Target, a DUF4325 domain-containing protein from Pseudomonas: MSLITVSSQFSKMPCVRRRADGPKSGEEFREDYLLKELRGNDKVTVDLDGVLSLGSSFLDEAFGGLVREGYFTHEQLKQKLTIRFALQSYVDEAWNYIKIAKRK

Starting binder, a nanobody (VHH): EVQLVESGGGQVETGGSLRLSCQASGSTFSKLVAAWFRQRPGKEREFVATIQSEKDYKTYGSSVKGRFTISRDNAKSTVYLQMNSLKPEDTAVYYCYAMDEHTQSWGQGTQVTVSS

The predicted pose of the binder on its target:
């Protein structure tokens, strides 16, 4: 079981989509934190408690990007990934991006 | 949009206590993620404390842990910051912050001054 505490290990204000857009992007989180833990562990929890901003572009790139880049399927992520936050709508949004994403 | 009004700031001696209040309106209060930030003179705004659920999930900045307590009263739609053992370094403008399902809002701030 792996736990990523986004607010302390990454950013309290993750906001941009790609590395080219700025620091602490969804691309950076996916490639440098999330993917490494997903490959090394059977179960990974992403804990968003303590973040104080969550942009749709960040969520789409970080989570939908796992499917679009071909790293995992939606079904694999249902078995491996838990996303936790006090505001469920953001968790649901992240899962919706995973669900609708298509492998490029 | 959530509207936030802070109160309870003022001047206090080192070692003293103050209780800040933040009254929220315009959203379902029990579902808000609420937080306090502060801006010390010459510094950027920094995180102080957050409270995120009905179960009173709470997290604190390292410089205030053990001295400050965040809490909420859903009946009054109010978030509190109890500040004990105050130090001159706690002198700052304190800002209430709230995040709901789609928006984030800041209060206008309240000044806390801790004298030696």
């Amino acid at each position: 079981m792996s736990l990523i505490t986004v607010s302390s290990q990454f950013s309290k204000m993750p906001c941009v989509r790609r590395r080219a857009d700025g620091p602490k992007s969804g691309e950076e989180f996916r490639e440098d934190y999330l993917l490494k833990e997903l490959r090394g562990n059977d179960k990974v929890t992403v804990d968003l408690d303590g973040v104080l901003s969550l942009g749709s572009s960040f969520l789409d790139e970080a989570f939908g990007g796992l499917v679009r880049e071909g790293y995992f399927t939606h079904e694999q992520l249902k078995q491996k990934l838990t996303i936790r936050f006090a505001l469920q709508s953001y968790v649901d949004e992240a899962w919706n991006y995973i669900k609708i994403a298509k492998r490029k | 949009e959530v509207q936030l009004v802070e109160s309870g700031g003022g001047q206090v001696e080192t070692g003293g206590s103050l209780r800040l209040s933040c009254q929220a309106s315009g959203s379902t209060f029990s579902k808000l993620v609420a937080a306090w930030f502060r801006q010390r003179p010459g510094k950027e705004r920094e995180f102080v404390a957050t409270i995120q659920s009905e179960k009173d999930y709470k997290t604190y900045g390292s410089s205030v842990k053990g001295r400050f307590t965040i809490s909420r009263d859903n009946a009054k739609s109010t978030v509190y910051l109890q500040m004990n053992s105050l130090k001159p370094e706690d002198t700052a403008v304190y800002y209430c912050y709230a995040m709901d399902e789609h928006t984030q809002s800041w209060g206008q701030g309240t000044q806390v001054t801790v004298s030696s």

The site on the target is mostly loop: K12 and M13, the stretch from D49 to G55, and F85, A86 and L87. It also takes in the target's strand residue D47 and helical residues Q88, S89 and Y90. Numbering is sequential along each chain and follows no antibody scheme, and all mutations are in the binder. The structures and binding effects described here may be plausible, but they are computed, not measured.

Each design is made from and compared with the baseline, the best binder so far. The first baseline is the starting nanobody, which has no reliable predicted position on the target.

Design 1 carries K31W and A35M in CDR1 and Q52V in CDR2: a worse binder, by prediction. All three make the loops more hydrophobic. Neither this variant nor the baseline is placed reliably, so no contact explains the difference, and the mutations are dropped.

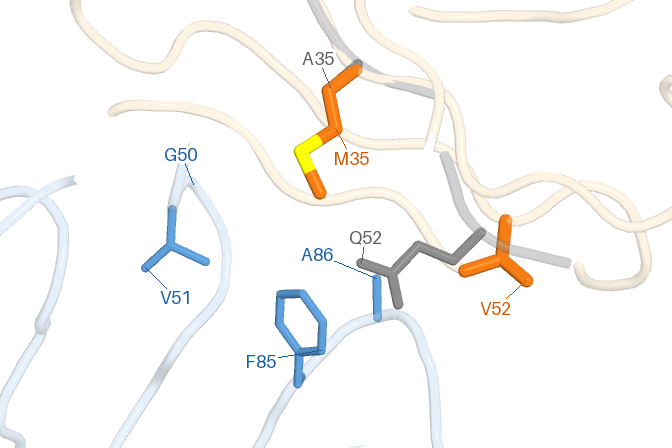
Q52V and A35M with target G50, V51, F85 and A86, showing old side chains in gray, new ones in orange and target residues in blue. Each close-up shows one of several predicted models, with close polar atoms joined by dashes; the text counts only contacts that most of the models share.

Design 2 has Y57K in CDR2 with M99W and D100L in CDR3; the binder is now expected to bind the target less readily. CDR2 trades a ring for a positive charge, while CDR3 gains bulk and loses an acid. The added hydrophobic surface does not yield a defined complex, and the baseline stays.

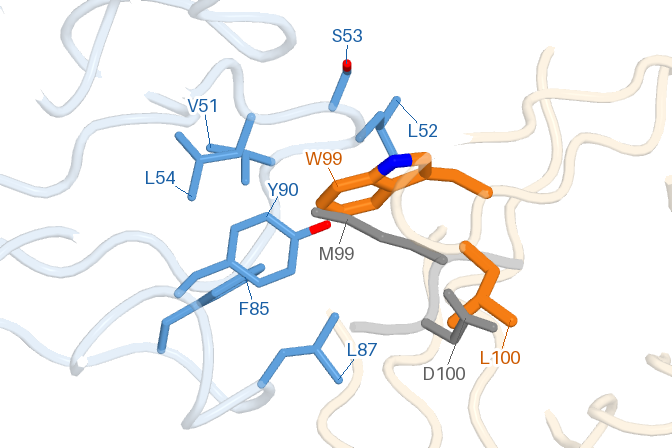
M99W and D100L with target V51 to L54, F85, L87 and Y90.

Design 3 combines Y57G, Y97L and D100L. The predicted outcome is a loss of affinity. CDR2 and CDR3 each give up a tyrosine, and glycine may loosen CDR2, but without a dependable structure the cause remains open. None of the three is kept.

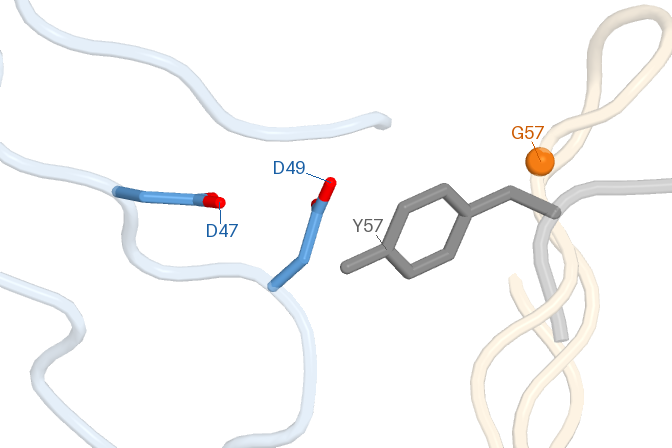
Y57G with target D47 and D49.

Design 4, the Y57S and E101R variant, is thought to leave the binder less able to bind the target. It shrinks a CDR2 side chain and reverses a charge in CDR3. Again there are no trustworthy contacts to compare, and the starting sequence remains the baseline.

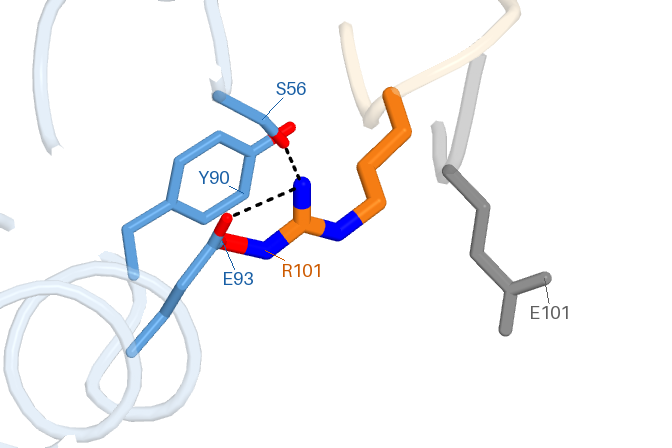
E101R with target S56, Y90 and E93.

Design 5 carries E54W, Y57I and T59Y, all in CDR2: a better predicted binder. The nanobody now takes up a defined position. Its W54 lies against target F85, A86 and L87, its Y59 grazes target K12 and G50, and its I57 makes no lasting contact. An indole plausibly suits that nonpolar patch better than a glutamate, which may also be repelled by target D49 nearby. The mutations arrive together, however, so none can take the credit alone. All three enter the baseline.

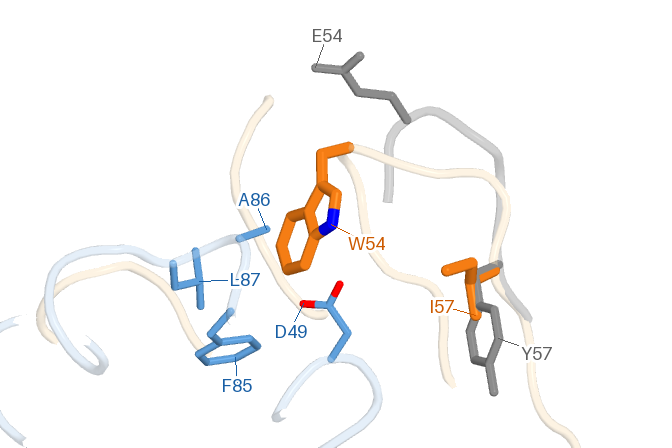
E54W and Y57I with target D49, F85, A86 and L87.

Design 6 changes CDR3 with Y97K, M99H and D100Y; the binder is now predicted to bind far less readily. In the baseline, Y97 rests on target L52 and hydrogen-bonds to its backbone. Binder M99 sits among target V51, L52, S53, F85, L87 and Y90, and the backbone of binder D100 bonds to target Y90. The variant has no reliable placement, perhaps because lysine and histidine are too polar for this largely hydrophobic surface. Design 5 stays the baseline.

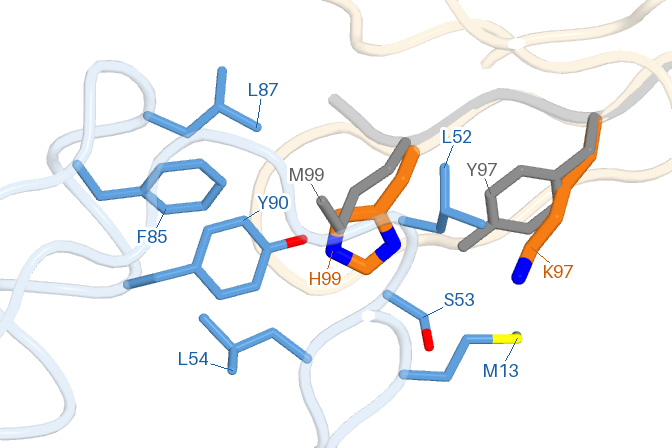
M99H and Y97K with target M13, L52 to L54, F85, L87 and Y90.

Design 7 combines V33I, Y59N and M99N. The predicted outcome is a large loss of affinity. Before the change, V33 in CDR1 touches target L52, Y59 only brushes the target, and M99 fills the pocket between target L52 and Y90. Afterwards no defined complex is found. Asparagine is shorter than methionine and costly to bury without hydrogen-bond partners, which makes M99N a likely contributor, though it is not tested alone. The set is discarded.

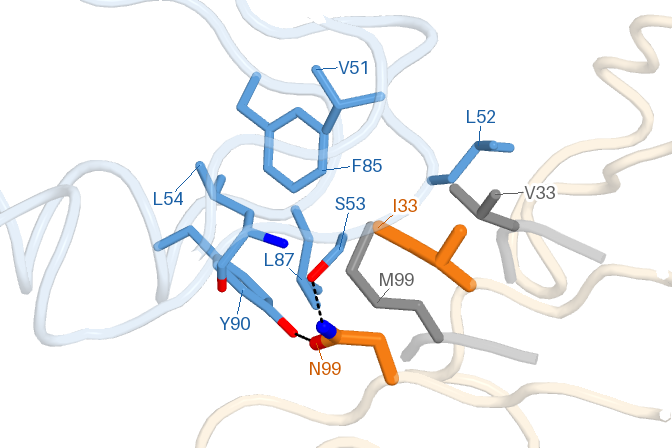
M99N and V33I with target V51 to L54, F85, L87 and Y90.

Design 8, the Y59F and E101K variant, is expected to be much less able to bind the target. In the baseline, E101 of CDR3 lies against target L87 and S89. It hydrogen-bonds to the backbone of target Q88 and S89 and to the S89 side chain, and its own backbone also bonds to that serine. A carboxylate suits the exposed backbone NH groups at the start of a helix, whereas a lysine side chain cannot accept their hydrogen bonds. This may be why the variant loses its defined position, although binder Y59 also gives up its hydroxyl. Neither mutation is kept.

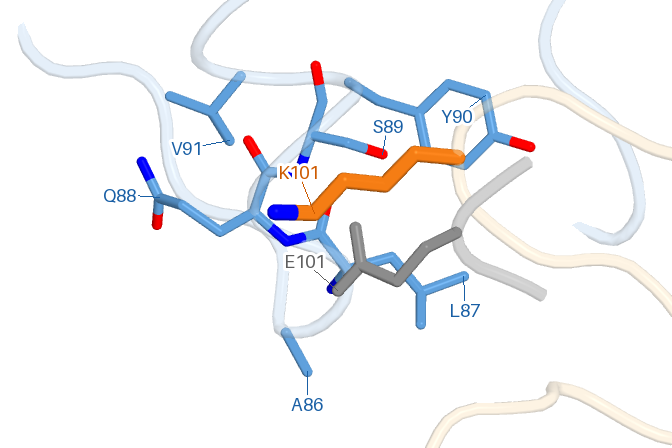
E101K with target A86 to V91.

Design 9 carries D100N and Q104K in CDR3: a better binder, as modelled. Binder N100 keeps the bond that D100 makes to target Y90, as one would expect of a contact made by the main chain. Binder K104 keeps the bond to the backbone of target L54 and hydrogen-bonds to target S53, which the glutamine only leans on. In CDR2, Q52 gains contact with target G50 and a bond to the backbone of target V51, and W54 gains a bond to target D49. Binder M99 loses touch with target V51. The added polar contacts may account for the gain, and both mutations join the baseline.

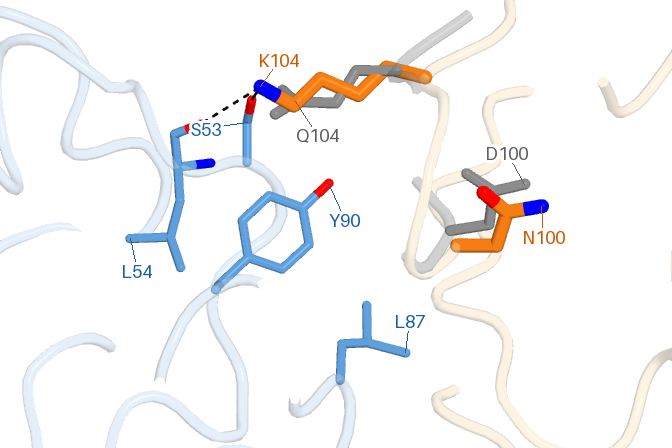
Q104K and D100N with target S53, L54, L87 and Y90.

Design 10 has M99F, H102D and T103S in CDR3; the binder is now computed to bind far less readily. Binder F99 keeps the methionine's partners and adds target V51, while positions 102 and 103 have no stable target contact before or after. Binder E101 loses a hydrogen bond to target S89, but these small shifts do not explain so large a drop. Design 9 remains the baseline.

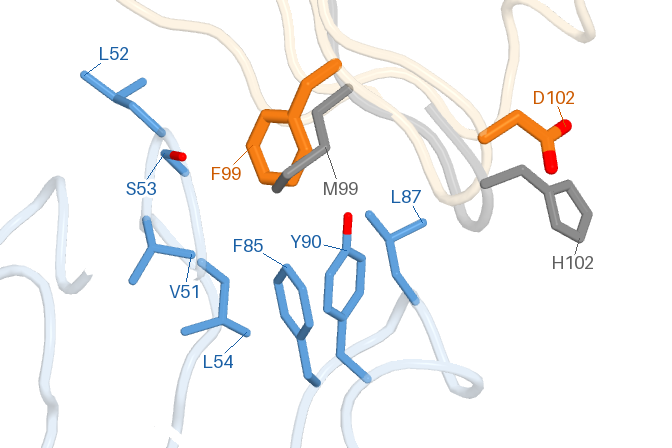
M99F and H102D with target V51 to L54, F85, L87 and Y90.

Design 11 combines L32A, M99F and T103S. The predicted outcome is a large gain of affinity. Like the methionine, binder F99 contacts target L52, S53, F85, L87 and Y90, and it also reaches target L54. Binder S103 just meets target Y90, while W54 slips off target F85. Position 32 in CDR1 has no lasting target contact as either leucine or alanine.

A phenyl ring is a reasonable match for a pocket lined with leucines and aromatics, but design 10 also has M99F and T103S. The different outcome therefore comes from adding L32A, retaining H102, or both. A smaller residue at 32 might let the loops settle differently, though the contacts do not show this. All three mutations are carried forward.

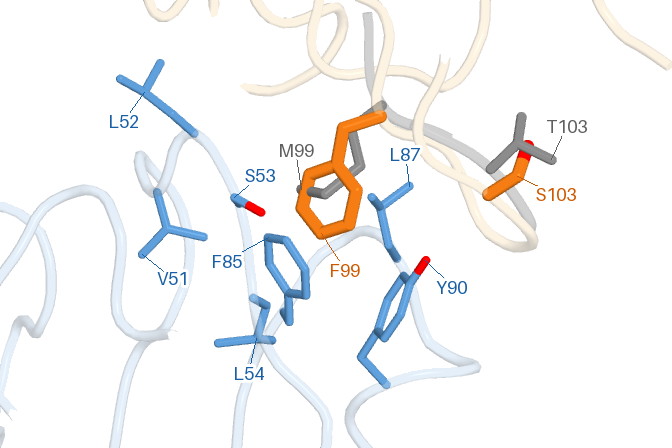
M99F and T103S with target V51 to L54, F85, L87 and Y90.

Design 12, the K58V and H102D variant, is predicted to leave the binder better able to bind the target. Position 58 in CDR2 makes no stable contact in either form, and D102 skims target Y90 just as H102 does. The changes appear elsewhere: binder Y59 now rests on target L52, Y97 gains a hydrogen bond to target S53, and E101 loses its packing against target S89 while keeping its hydrogen bonds. The benefit thus seems indirect. H102D also occurs in design 10, so its effect may depend on the surrounding sequence, or K58V may outweigh it. This design becomes the baseline.

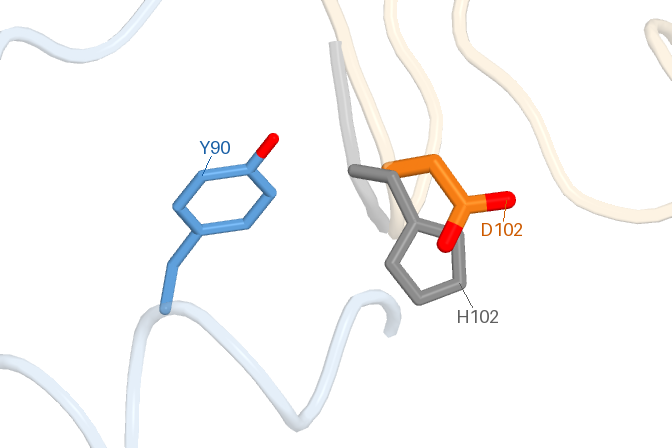
H102D with target Y90.

Design 13 carries V33T and F99E: a far worse binder, by prediction. In the baseline both side chains press on target L52, and F99 also fills the adjoining pocket. The variant cannot be placed with confidence. Burying a carboxylate among nonpolar groups is the likelier problem, though threonine also brings a hydroxyl to a hydrophobic contact. Both are dropped.

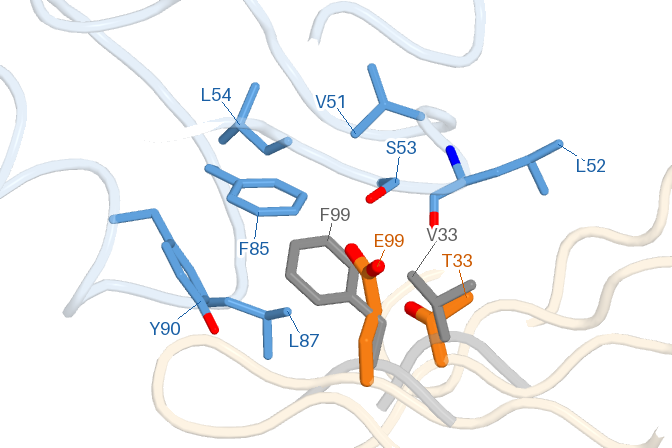
F99E and V33T with target V51 to L54, F85, L87 and Y90.

Design 14 has K31T, Q52S and W54D; the binder is now expected to bind much less readily. In the baseline, K31 hydrogen-bonds to the backbone of target A86, and Q52 to that of target G50 and V51. Binder W54 covers target D49, A86 and L87 and donates a hydrogen bond to the aspartate. No defined complex survives the change. The shorter side chains may fail to reach their partners, and binder D54 would put one acid beside another. The baseline is unchanged.

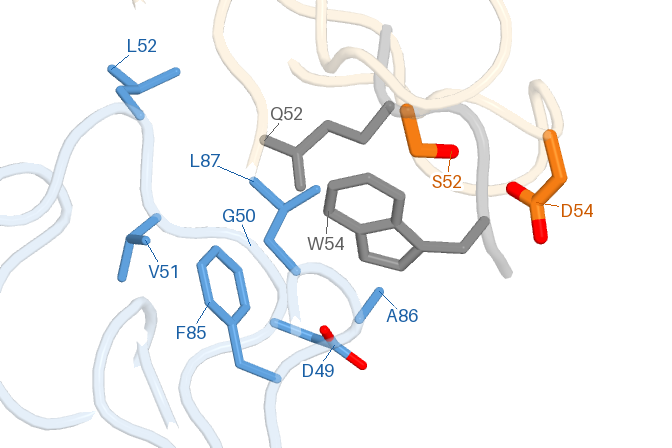
W54D and Q52S with target D49 to L52 and F85 to L87.

Design 15 combines K55R and E101Y. The predicted outcome is a large loss of affinity. Binder K55 in CDR2 forms a salt bridge with target D49, and E101 bonds to target Q88 and S89, whereas the variant has no dependable position. Arginine could in principle keep the salt bridge, but a bulky, neutral tyrosine is a poor stand-in for a carboxylate. Suspicion falls on E101Y, without proof, and neither mutation is kept.

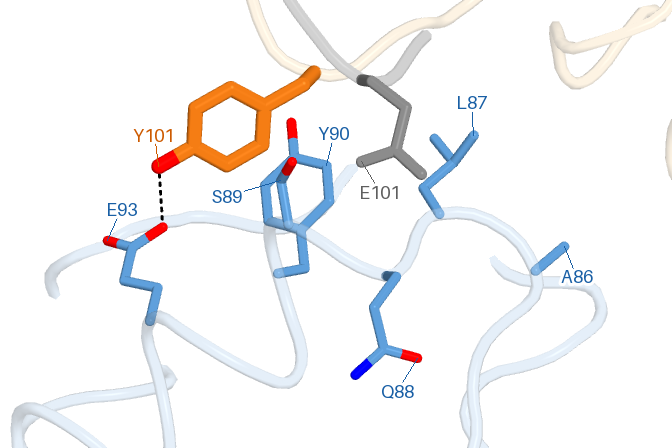
E101Y with target A86 to Y90 and E93.

Design 16, the Y97A and N100V variant, is modelled as far less able to bind the target. Binder Y97 lies on target L52 and bonds to both its backbone and target S53, which an alanine side chain cannot do. Binder N100 bonds to target Y90 through its backbone, so valine could keep that contact, although its branched side chain may distort the loop. The variant's placement is too uncertain to tell these causes apart, and the baseline stays.

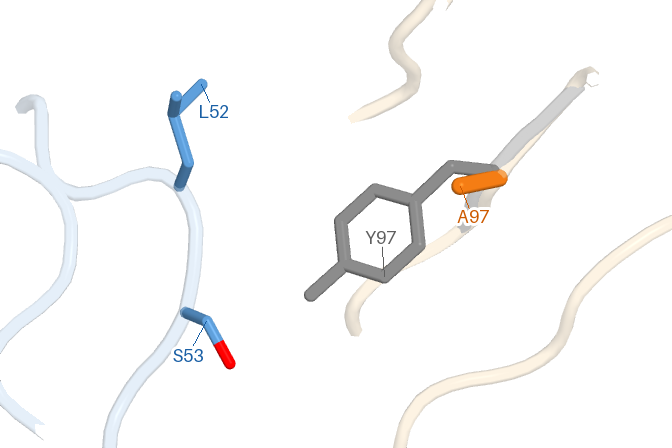
Y97A with target L52 and S53.

Design 17 carries V33M, E101L and S103I: a much worse predicted binder. Larger side chains replace V33, which sits against target L52, and S103, which lightly touches target Y90. Leucine at 101 cannot make the glutamate's side-chain bonds to target Q88 and S89. No reliable complex is found, possibly through both crowding and lost hydrogen bonds, and the mutations are discarded.

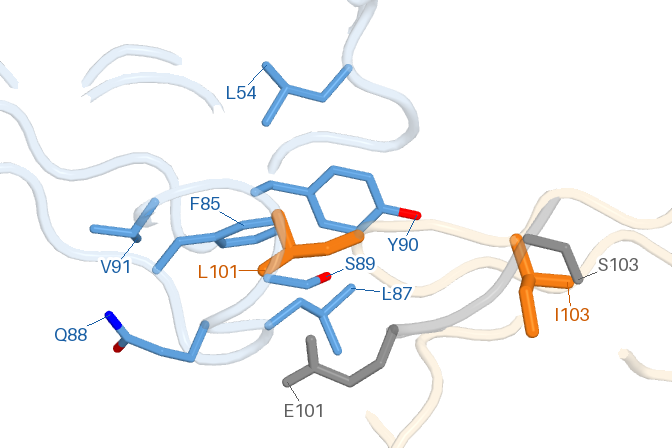
E101L and S103I with target L54, F85 and L87 to V91.

The best binder overall is design 12, which has a confidently modelled interface and is predicted to bind far better than the start. It carries L32A, E54W, Y57I, K58V, T59Y, M99F, D100N, H102D, T103S and Q104K.

Final sequence: EVQLVESGGGQVETGGSLRLSCQASGSTFSKAVAAWFRQRPGKEREFVATIQSWKDIVYYGSSVKGRFTISRDNAKSTVYLQMNSLKPEDTAVYYCYAFNEDSKSWGQGTQVTVSS

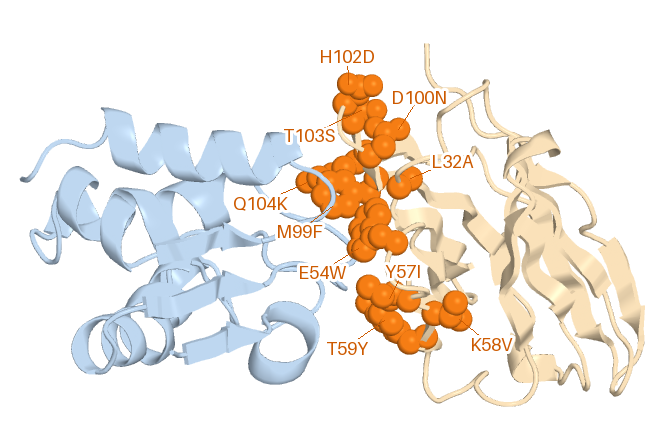
The whole final complex, with the target in pale blue, the binder in pale orange and the side chains that differ from the start as orange spheres.

For this target, the predictions favor a hydrophobic center ringed by hydrogen bonds, many of them to the target's backbone. Binder position 99 needs a sizeable nonpolar side chain, phenylalanine in the best design, for the pocket formed by target L52, S53, L54, F85, L87 and Y90. Binder V33, T50, Y59, Y97 and framework F47 close around target L52, while framework F37 meets target M13.

In CDR2, the favored arrangement has tryptophan at 54 against target D49, A86 and L87, with lysine at 55 pairing with that aspartate and isoleucine at 57 resting on target D49 and G50. Binder Q52 and Y59 bond to the backbone of the same target loop, and K31 in CDR1 bonds to the backbone of target A86. In CDR3, the predictions favor tyrosine at 97 for both packing and hydrogen bonding, glutamate at 101 for target Q88 and S89, and lysine at 104 for target S53 and L54. Binder positions 32 and 58 may matter without steadily touching the target.

The predictions argue against polar or charged residues at binder position 99, an acid at 54, removing the ring at 97 and replacing V33. Every design that replaces E101 also fares worse, whether the new residue is basic, aromatic or aliphatic. Because the mutations always come in groups, these preferences are inferred from combinations and are best supported where several designs agree, as at positions 99 and 101.